The target was dynein light chain from Sarcocystidae.

Target sequence: MSLAKPVVRQADMDPAEVDFFINEATQALEICSTEQAVATYLKQQIQKRAEGAGGSTAWHVIVGRNFASNLTHETDHYLYFYIGQTGFLVWRTP

Starting antibody Fv, numbered sequentially along each of its heavy and light chains: VH: QVQLQQSGPELEKPGASVKISCKASGYTIADHYMNWVKQSHGKSLEWIGLIKDSIEFISYNQKFRGKATLTVDKSSSTAYMDLLSLTSEDSAVYFCARSDLLTSALDYWGSGTPVTVSS VL: DIELTQSPAIMSASPGEKVTMTCSASSSVSSVHWYQQKSGTSPKRWIYDTSNLASGVPGRFSGSGSGNSYSLTISSVEAEDDATYYCQQTGKLPLTFGSGTKVEIK

This is the structural model for those sequences.
């Protein structure tokens, strides 16, 4: 069994953060049994990283298969990607 | 050990295109960001863009949209940059450089490919 | 785009002198990286995440700063330090470099 290749759809974010979020999302899919748990896990890891760097903790996460969004985000803090058929939308607000 | 071997110097006429290669050894090319950097007159460094094939992510500096195209060929472990519609302003040394996965700092650099566009 | 302004553009120093150069960002960033480039060669990663020395970098080099203001210091310059030093930020796309500080050792 293997997880599908991650695919970035849109990114406005530090490349190292893109990697961090994708790696944490991959781990979340391996250890969590529901999309709600995946979203919670990922948000916790993102906020932990942000607090360590002295940054904002107002991050938001959507996990699911079929969704659309229209939102306003802080510049350079938006990431939309898939792992298999599971979509991940991550963004920060001031 | 990581090495980035770039293709040799290019001399071209205005309006031509050139394809610069960067062969990676010592790691899996698709699993790291490959950056391209322009250095004009041995002075300023300008980031052109990056590509990470394993996550299908490409980002361009807006200044180079339509000028540069980045690709990766996993089977040959080679990254490419195509420069289109060359002008004298494109004369520079072009580097490939790999991002460190944790910091995004450019930890390994190619030797550089000089491109000269004659009038 | 975040503009990184390096100062001075050029400096001269005698062996043993302390040298400090600065990198000012137009908007706050979390950290900067520094590269050393000698004539005719590729840049080398020198300092990353503001203050961490890359492998093989002599201990006389140090980096510091936060927010909009960062610096690289050489406590006692040596002839081999003759090079151009560039700062870089990676927190915002497009990635940007400073204009460079050329250090000439007498």
């Amino acid at each position: 069994m293997s997880l599908a290749k991650p695919v970035v759809r849109q990114a406005d974010m530090d490349p190292a953060e893109v990697d961090f979020f994708i790696n944490e999302a991959t781990q979340a899919l391996e250890i969590c049994s529901t999309e709600q748990a995946v979203a919670t896990y990922l948000k916790q890891q993102i906020q932990k990283r942000a607090e360590g760097a002295g940054g904002s903790t107002a991050w938001h996460v959507i996990v699911g298969r079929n969704f659309a969004s229209n939102l306003t985000h802080e510049t350079d803090h938006y990431l939309y990607f898939y792992i298999g058929q599971t979509g991940f939308l991550v963004w920060r607000t001031p | 050990q990581v090495q980035l071997q770039q293709s040799g110097p290019e001399l071209e006429k205005p309006g031509a295109s050139v394809k610069i290669s960067c062969k990676a050894s010592g790691y899996t090319i698709a699993d790291h960001y490959m950056n391209w950097v322009k250095q004009s007159h041995g002075k300023s460094l300008e980031w052109i863009g990056l590509i990470k094939d394993s996550i299908e992510f490409i980002s361009y500096n807006q200044k180079f949209r339509g000028k540069a195209t980045l690709t990766v060929d996993k089977s040959s472990s080679t990254a490419y940059m195509d420069l289109l519609s060359l002008t004298s302003e494109d004369s520079a040394v072009y580097f490939c450089a790999r991002s460190d996965l944790l910091t995004s700092a450019l930890d390994y650099w190619g030797s550089g490919t000089p491109v000269t566009v004659s009038s | 785009d975040i503009e990184l302004t390096q100062s001075p553009a050029i400096m001269s120093a005698s062996p043993g002198e302390k040298v400090t150069m600065t990198c000012s960002a137009s908007s706050s960033v979390s950290s900067v990286h520094w590269y050393q480039q000698k004539s005719g060669t590729s840049p080398k990663r020198w300092i990353y995440d503001t203050s961490n020395l890359a492998s093989g970098v002599p201990g006389r080099f140090s980096g510091s700063g936060s927010g909009n203001s960062y610096s690289l210091t050489i406590s006692s310059v040596e002839a081999e330090d003759d090079a151009t030093y560039y700062c870089q930020q990676t927190g915002k796309l497009p990635l940007t470099f400073g204009s460079g500080t050329k250090v000439e050792i007498k």

Every structure and outcome described here came from computational prediction, and none was measured in a laboratory.

The first round introduced heavy S54D/F57W/S104R. Heavy S54 had grazed target K5 and P6, heavy F57 had packed against target V8, A11 and V18, and heavy S104 had hydrogen-bonded to target D14 and the A16 backbone. The combination was predicted to reduce affinity greatly. No reliable pose emerged, so although the larger side chains may have crowded the interface, no single mutation could be blamed.

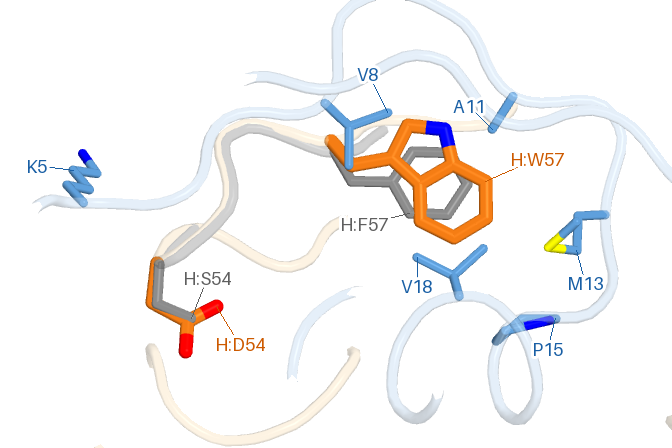
Heavy F57W and S54D are shown near target K5, V8, A11, M13, P15 and V18, with old side chains in gray, new ones in orange and target residues in blue. The close-ups each come from a single predicted structure, whose polar contacts are dashed; the text counts only contacts that most of the models share.

The second round tested heavy Y33W/S54Y. Heavy Y33 had lain against target P15 and D19, hydrogen-bonding to D19 and the P15 backbone, while heavy S54 offered only its glancing contact. Predicted binding improved, and this variant became the parent sequence. Heavy W33 kept the packing and the D19 bond and also reached target V18, while heavy Y54 packed against target K5 and P6. Elsewhere, heavy F57 met target Q10 and light T90 bonded to target D14, although heavy D53 lost its backbone bond to target K5. The larger rings probably buried more surface, but their contributions could not be separated.

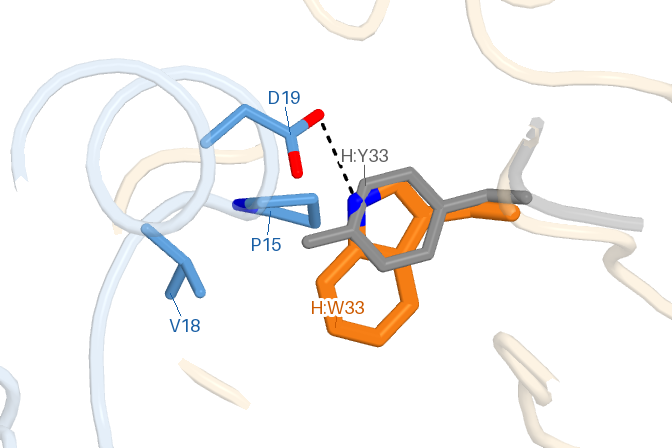
Heavy Y33W is shown with target P15, V18 and D19.

Heavy W33R then replaced the indole that covered target P15, V18 and D19 and bonded to D19. This mutation was expected to weaken the complex severely, and the variant could not be placed with confidence. Arginine could in principle pair with an aspartate, but a flexible, charged chain was probably a poor substitute for a flat ring over proline and valine.

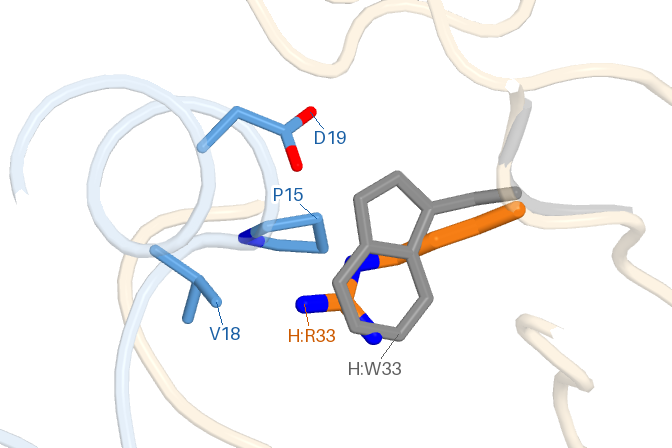
Heavy W33R is overlaid on the parent pose beside target P15, V18 and D19.

The fourth round combined heavy W33V/heavy F57Y/light L95Y. Besides the indole at target P15, V18 and D19, it altered heavy F57, which rested on target V8, Q10 and A11, and light L95, which brushed target P15. The variant was predicted to bind far less avidly than the parent sequence and gave no dependable pose. Valine lacked the reach and hydrogen-bond donor of tryptophan, a plausible cause, although either tyrosine may have contributed.

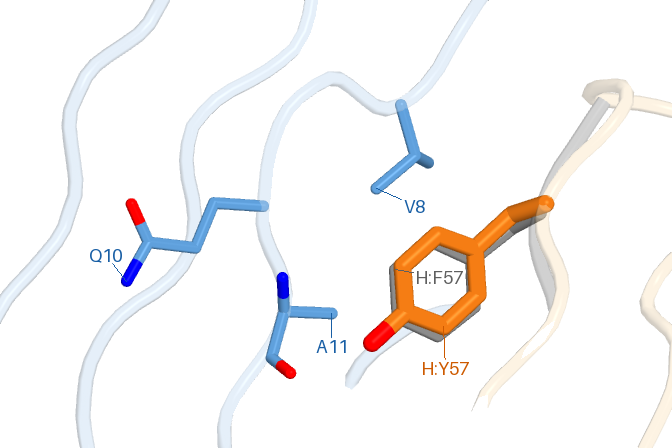
Heavy F57Y is overlaid on the parent pose beside target V8, Q10 and A11.

In heavy F57N/L102H, polar residues replaced the ring on target V8, Q10 and A11 and a leucine at the edge of target A16. The predicted effect was much weaker binding, with no well-defined complex. Loss of the phenylalanine's nonpolar packing seemed the likelier explanation, since the leucine had made so little contact.

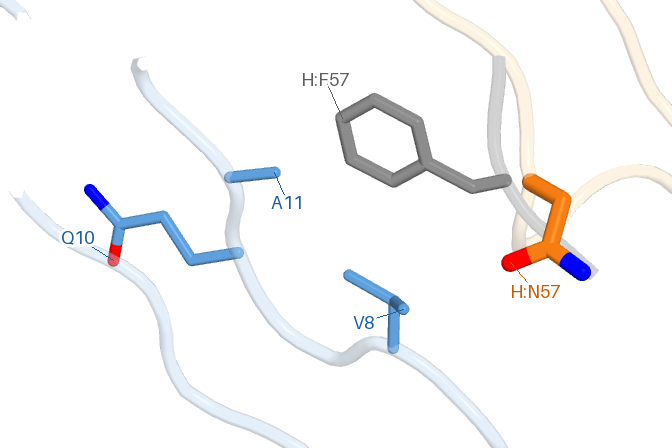
Heavy F57N is overlaid on the parent pose beside target V8, Q10 and A11.

The sixth round introduced heavy L50I/heavy S104E/light L93D. Heavy L50 had skimmed target P15, heavy S104 had packed on P15 and bonded to target D14 and the A16 backbone, and light L93 had lightly touched target A11, D12, M13 and D76. The set was computed to be strongly affinity-reducing and left the pose unresolved. Both new carboxylates were introduced near target aspartates, making repulsion a reasonable inference.

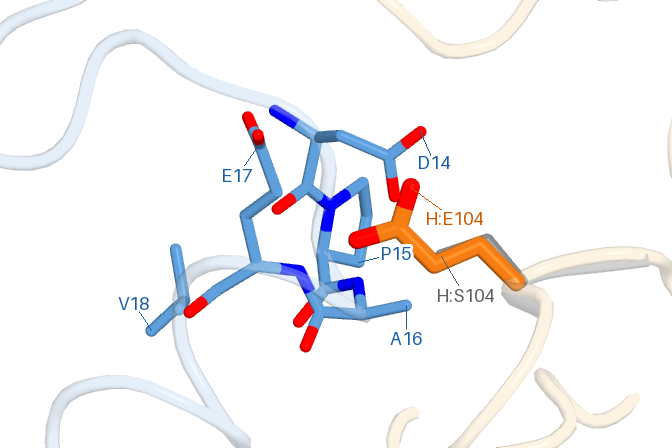
Heavy S104E is overlaid on the parent pose beside target D14, P15, A16, E17 and V18.

Light G91Y added a side chain where glycine had only approached target M13, D14 and D76. Modelled binding improved, and the mutation was carried forward. Light Y91 packed against target H77, hydrogen-bonded to H77 and R92, and formed a backbone-to-backbone bond with target D14. Light L93 also gained packing and a backbone bond with target D12, while light K92 lost its packing on target D76. The tyrosine apparently filled unused space and helped seat its loop against the target.

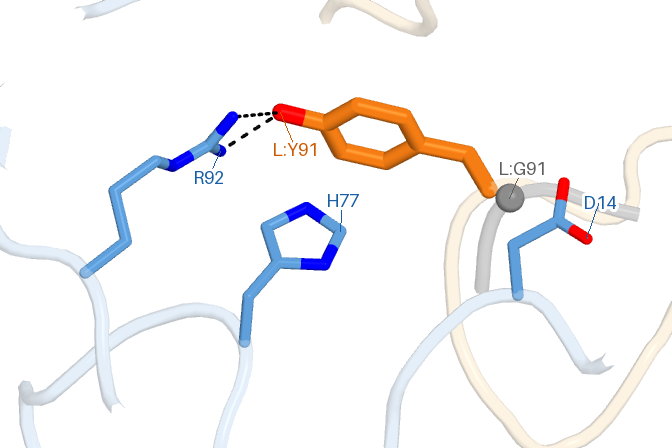
Light G91Y is shown with target D14, H77 and R92.

Next, light T90I replaced the threonine that hydrogen-bonded to target D14. It was expected to weaken the complex greatly, and no trustworthy pose was obtained. Isoleucine retained the branched shape but not the hydroxyl, which probably left the aspartate facing a nonpolar group.

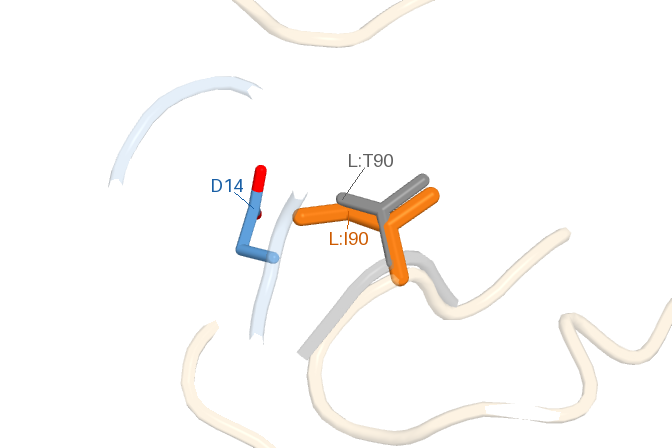
Light T90I is overlaid on the parent pose beside target D14.

The ninth round tested heavy W33M, at a tryptophan that now bonded to the target P15 backbone as well as D19 while covering both and V18. The variant was predicted to bind far less avidly than the parent sequence and had no settled position on the target. Hydrophobicity alone appeared insufficient, as methionine supplied neither a rigid face nor a donor.

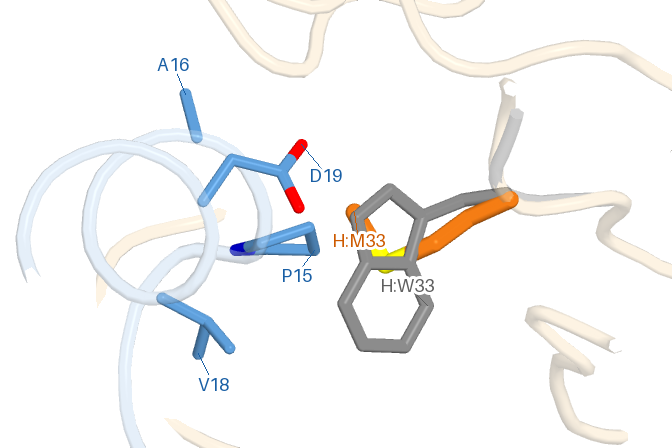
Heavy W33M is overlaid on the parent pose beside target P15, A16, V18 and D19.

Heavy W33L removed the same ring from target P15, V18 and D19. Its computed effect was much weaker binding, again without a reliable pose. Together with the arginine and methionine results, this suggested a need for an aromatic ring bearing a donor, as tyrosine and tryptophan both provided.

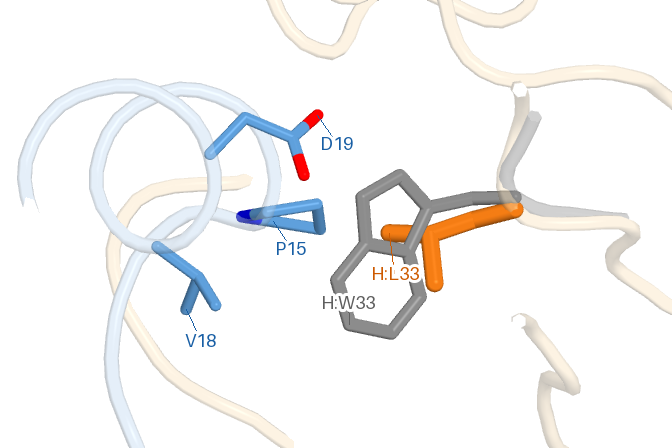
Heavy W33L is overlaid on the parent pose beside target P15, V18 and D19.

The eleventh round paired heavy L102F/light T90N, changing the marginal contact with target A16 and the hydroxyl bonded to target D14. The pair was predicted to reduce affinity sharply, and the binding mode became uncertain. Asparagine can donate hydrogen bonds, so threonine's exact geometry may have mattered, although the added phenylalanine could also have been responsible.

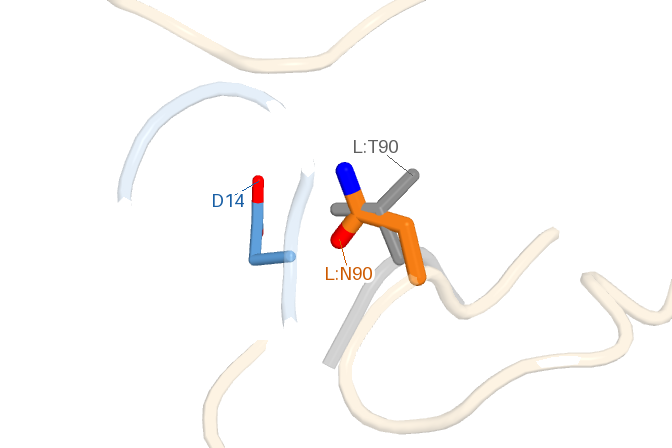
Light T90N is overlaid on the parent pose beside target D14.

Heavy K52R/heavy F57S/light Y91N altered the lysine salt-bridged to target D19, the ring on target V8, Q10 and A11, and the tyrosine engaging target D14, H77 and R92. Predicted binding worsened greatly, and no convincing pose remained. Arginine preserved the charge, so the loss of aromatic packing in both chains was the more plausible cause.

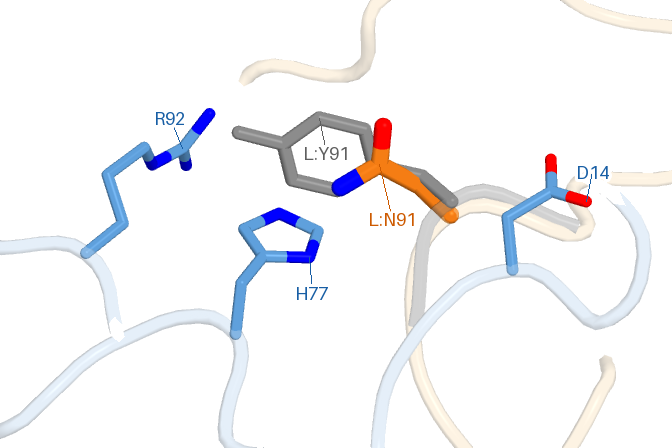
Light Y91N is overlaid on the parent pose beside target D14, H77 and R92.

Light Y91E changed only the tyrosine that packed on target H77 and bonded to H77, R92 and the D14 backbone. It was expected to weaken the complex. The glutamate kept the H77 and D14 contacts and formed a salt bridge with target R92, but light L93 lost its packing and backbone bond with target D12. The new ion pair apparently did not compensate for the missing ring and the loosened neighboring contact.

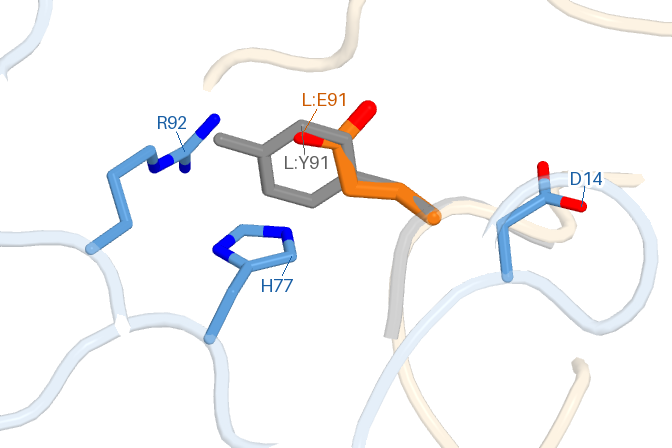
Light Y91E is shown with target D14, H77 and R92.

The fourteenth round introduced heavy D53E/I55Y/L102Q. Heavy D53 had no persistent contact, and heavy L102 just reached target A16. Heavy I55 had packed against target P6, V8 and I22, with a backbone-to-backbone bond to V8. The variant was predicted to bind more avidly than the parent sequence and replaced it. Heavy Y55 retained the isoleucine's contacts, extended to target V18 and D19, and hydrogen-bonded to D19. Heavy E53 and Q102 only brushed target K5 and A16, respectively, so the tyrosine was the likeliest source of the gain, though it was not tested alone.

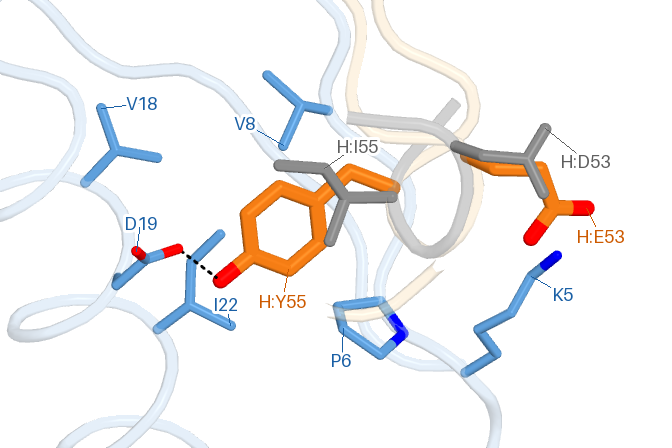
Heavy I55Y and D53E are shown with target K5, P6, V8, V18, D19 and I22.

Heavy W33F/light Y91L/light L95W followed. Heavy W33 had covered target P15 and V18 and bonded to D19 and the P15 backbone, light Y91 had engaged target D14, H77 and R92, and light L95 had grazed target P15. The predicted effect was much weaker binding. In a shifted pose, heavy F33 packed on target P15 and D19 without hydrogen bonds, light L91 scarcely reached target D14, and heavy E56 lost its salt bridge to target K5. New packing on target P15 by light W95 and heavy L50, and new bonds to target K5 from heavy E53 and Y54, apparently could not offset these losses.

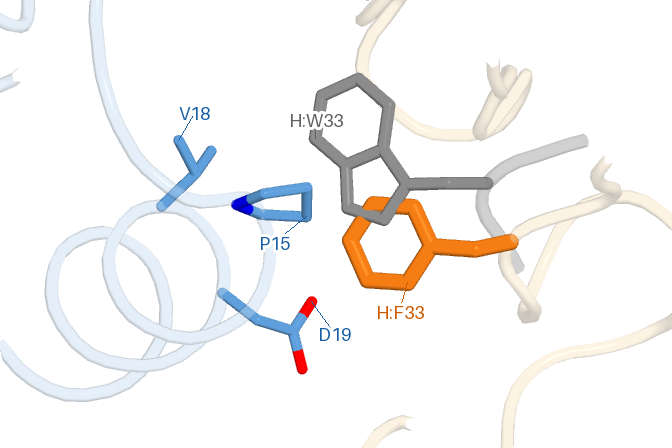
Heavy W33F is shown with target P15, V18 and D19.

The sixteenth round tested heavy W33Y/heavy Y55I/light Y91R. Both heavy-chain rings had contacted target V18 and bonded to D19, while light Y91 had rested on target H77 and bonded to R92 and the D14 backbone. The combination was computed to be strongly affinity-reducing. Heavy Y33 kept its hydrogen bonds but lost target V18, and heavy I55 lost target V18 and D19. Light R91 made only slight contact with target D14, to which heavy S104 no longer bonded. Reduced packing and a positive charge introduced near target R92 may both have contributed.

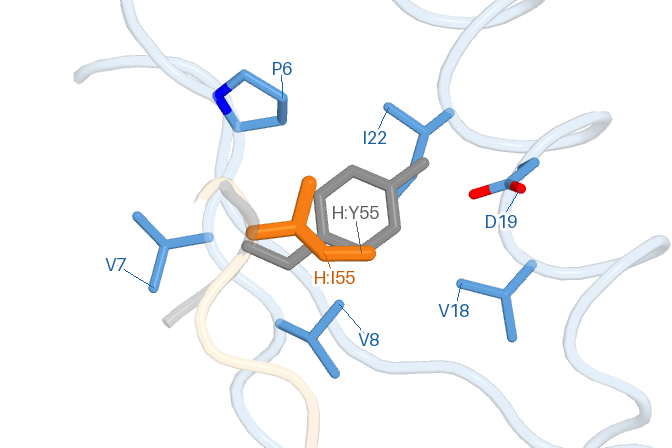
Heavy Y55I is shown with target P6, V7, V8, V18, D19 and I22.

Light L93E replaced a leucine that packed against target D12 and shared a backbone bond with it. Modelled binding worsened. The glutamate kept a hydrogen bond to target D12 through the backbone but brought like charges together. Light Y91 gained packing on target R92 yet lost its backbone bond with target D14. Repulsion probably unsettled the loop, in keeping with the earlier combination containing light L93D.

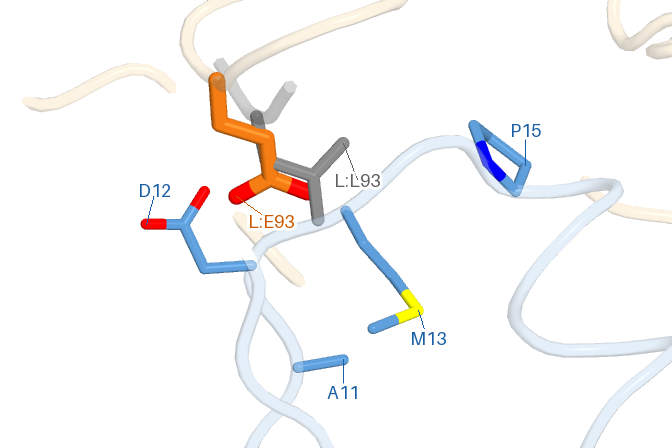
Light L93E is shown with target A11, D12, M13 and P15.

The eighteenth round combined heavy Y55L/heavy S104T/light T90D. Heavy Y55 had spanned target P6, V8, V18, D19 and I22, and both heavy S104 and light T90 had bonded to target D14. The set was expected to weaken the complex severely and produced no credible pose. An aspartate facing target D14 and the loss of the tyrosine's reach were both plausible causes.

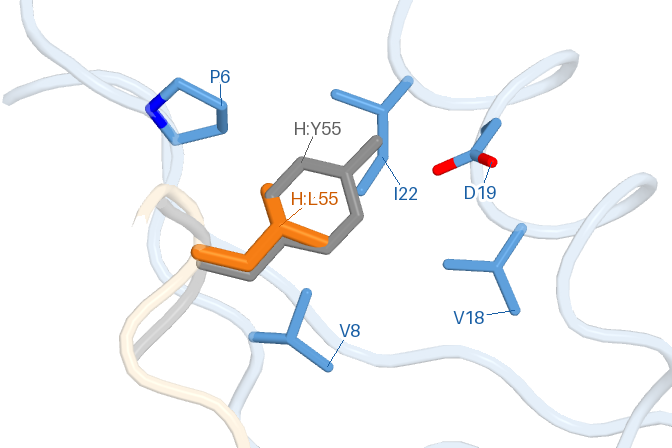
Heavy Y55L is overlaid on the parent pose beside target P6, V8, V18, D19 and I22.

The best design was therefore that of the fourteenth round, carrying heavy Y33W/D53E/S54Y/I55Y/L102Q and light G91Y. It was predicted to bind far better than the starting antibody, with a confidently modelled interface.

Final sequence: VH: QVQLQQSGPELEKPGASVKISCKASGYTIADHWMNWVKQSHGKSLEWIGLIKEYYEFISYNQKFRGKATLTVDKSSSTAYMDLLSLTSEDSAVYFCARSDLQTSALDYWGSGTPVTVSS VL: DIELTQSPAIMSASPGEKVTMTCSASSSVSSVHWYQQKSGTSPKRWIYDTSNLASGVPGRFSGSGSGNSYSLTISSVEAEDDATYYCQQTYKLPLTFGSGTKVEIK

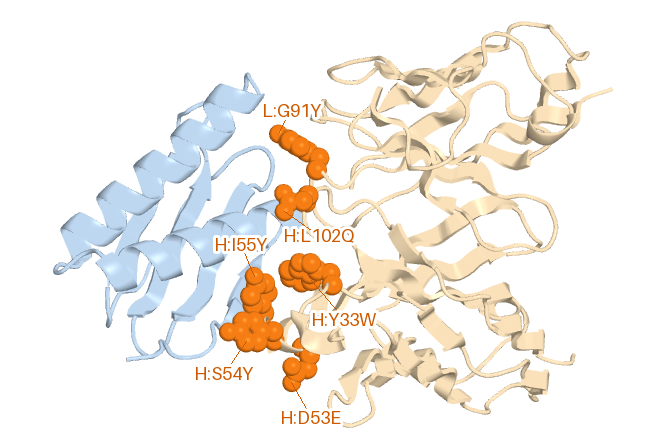
The final complex is shown with the target in pale blue, the binder in pale orange and the side chains that differ from the start as orange spheres.

Overall, the predictions favored aromatic side chains that combined packing with hydrogen bonding: tryptophan at heavy 33 over target P15, V18 and D19, tyrosine at heavy 55 between target V8 and D19, and tyrosine at light 91 against target H77 and R92. Heavy Y54 and F57 extended the packing to target K5, P6, Q10 and A11, although neither position was varied alone. Salt bridges joined heavy K52, heavy E56 and light K92 to target D19, K5 and D76, respectively.

Around the acidic target loop, the predictions favored small hydroxyl side chains at light 90 and heavy 104 for D14, and an uncharged leucine at light 93 for D12. They disfavored carboxylates near those aspartates, removal of the light T90 hydroxyl, and non-aromatic replacements at heavy 33 or light 91, even when the replacement offered a salt bridge.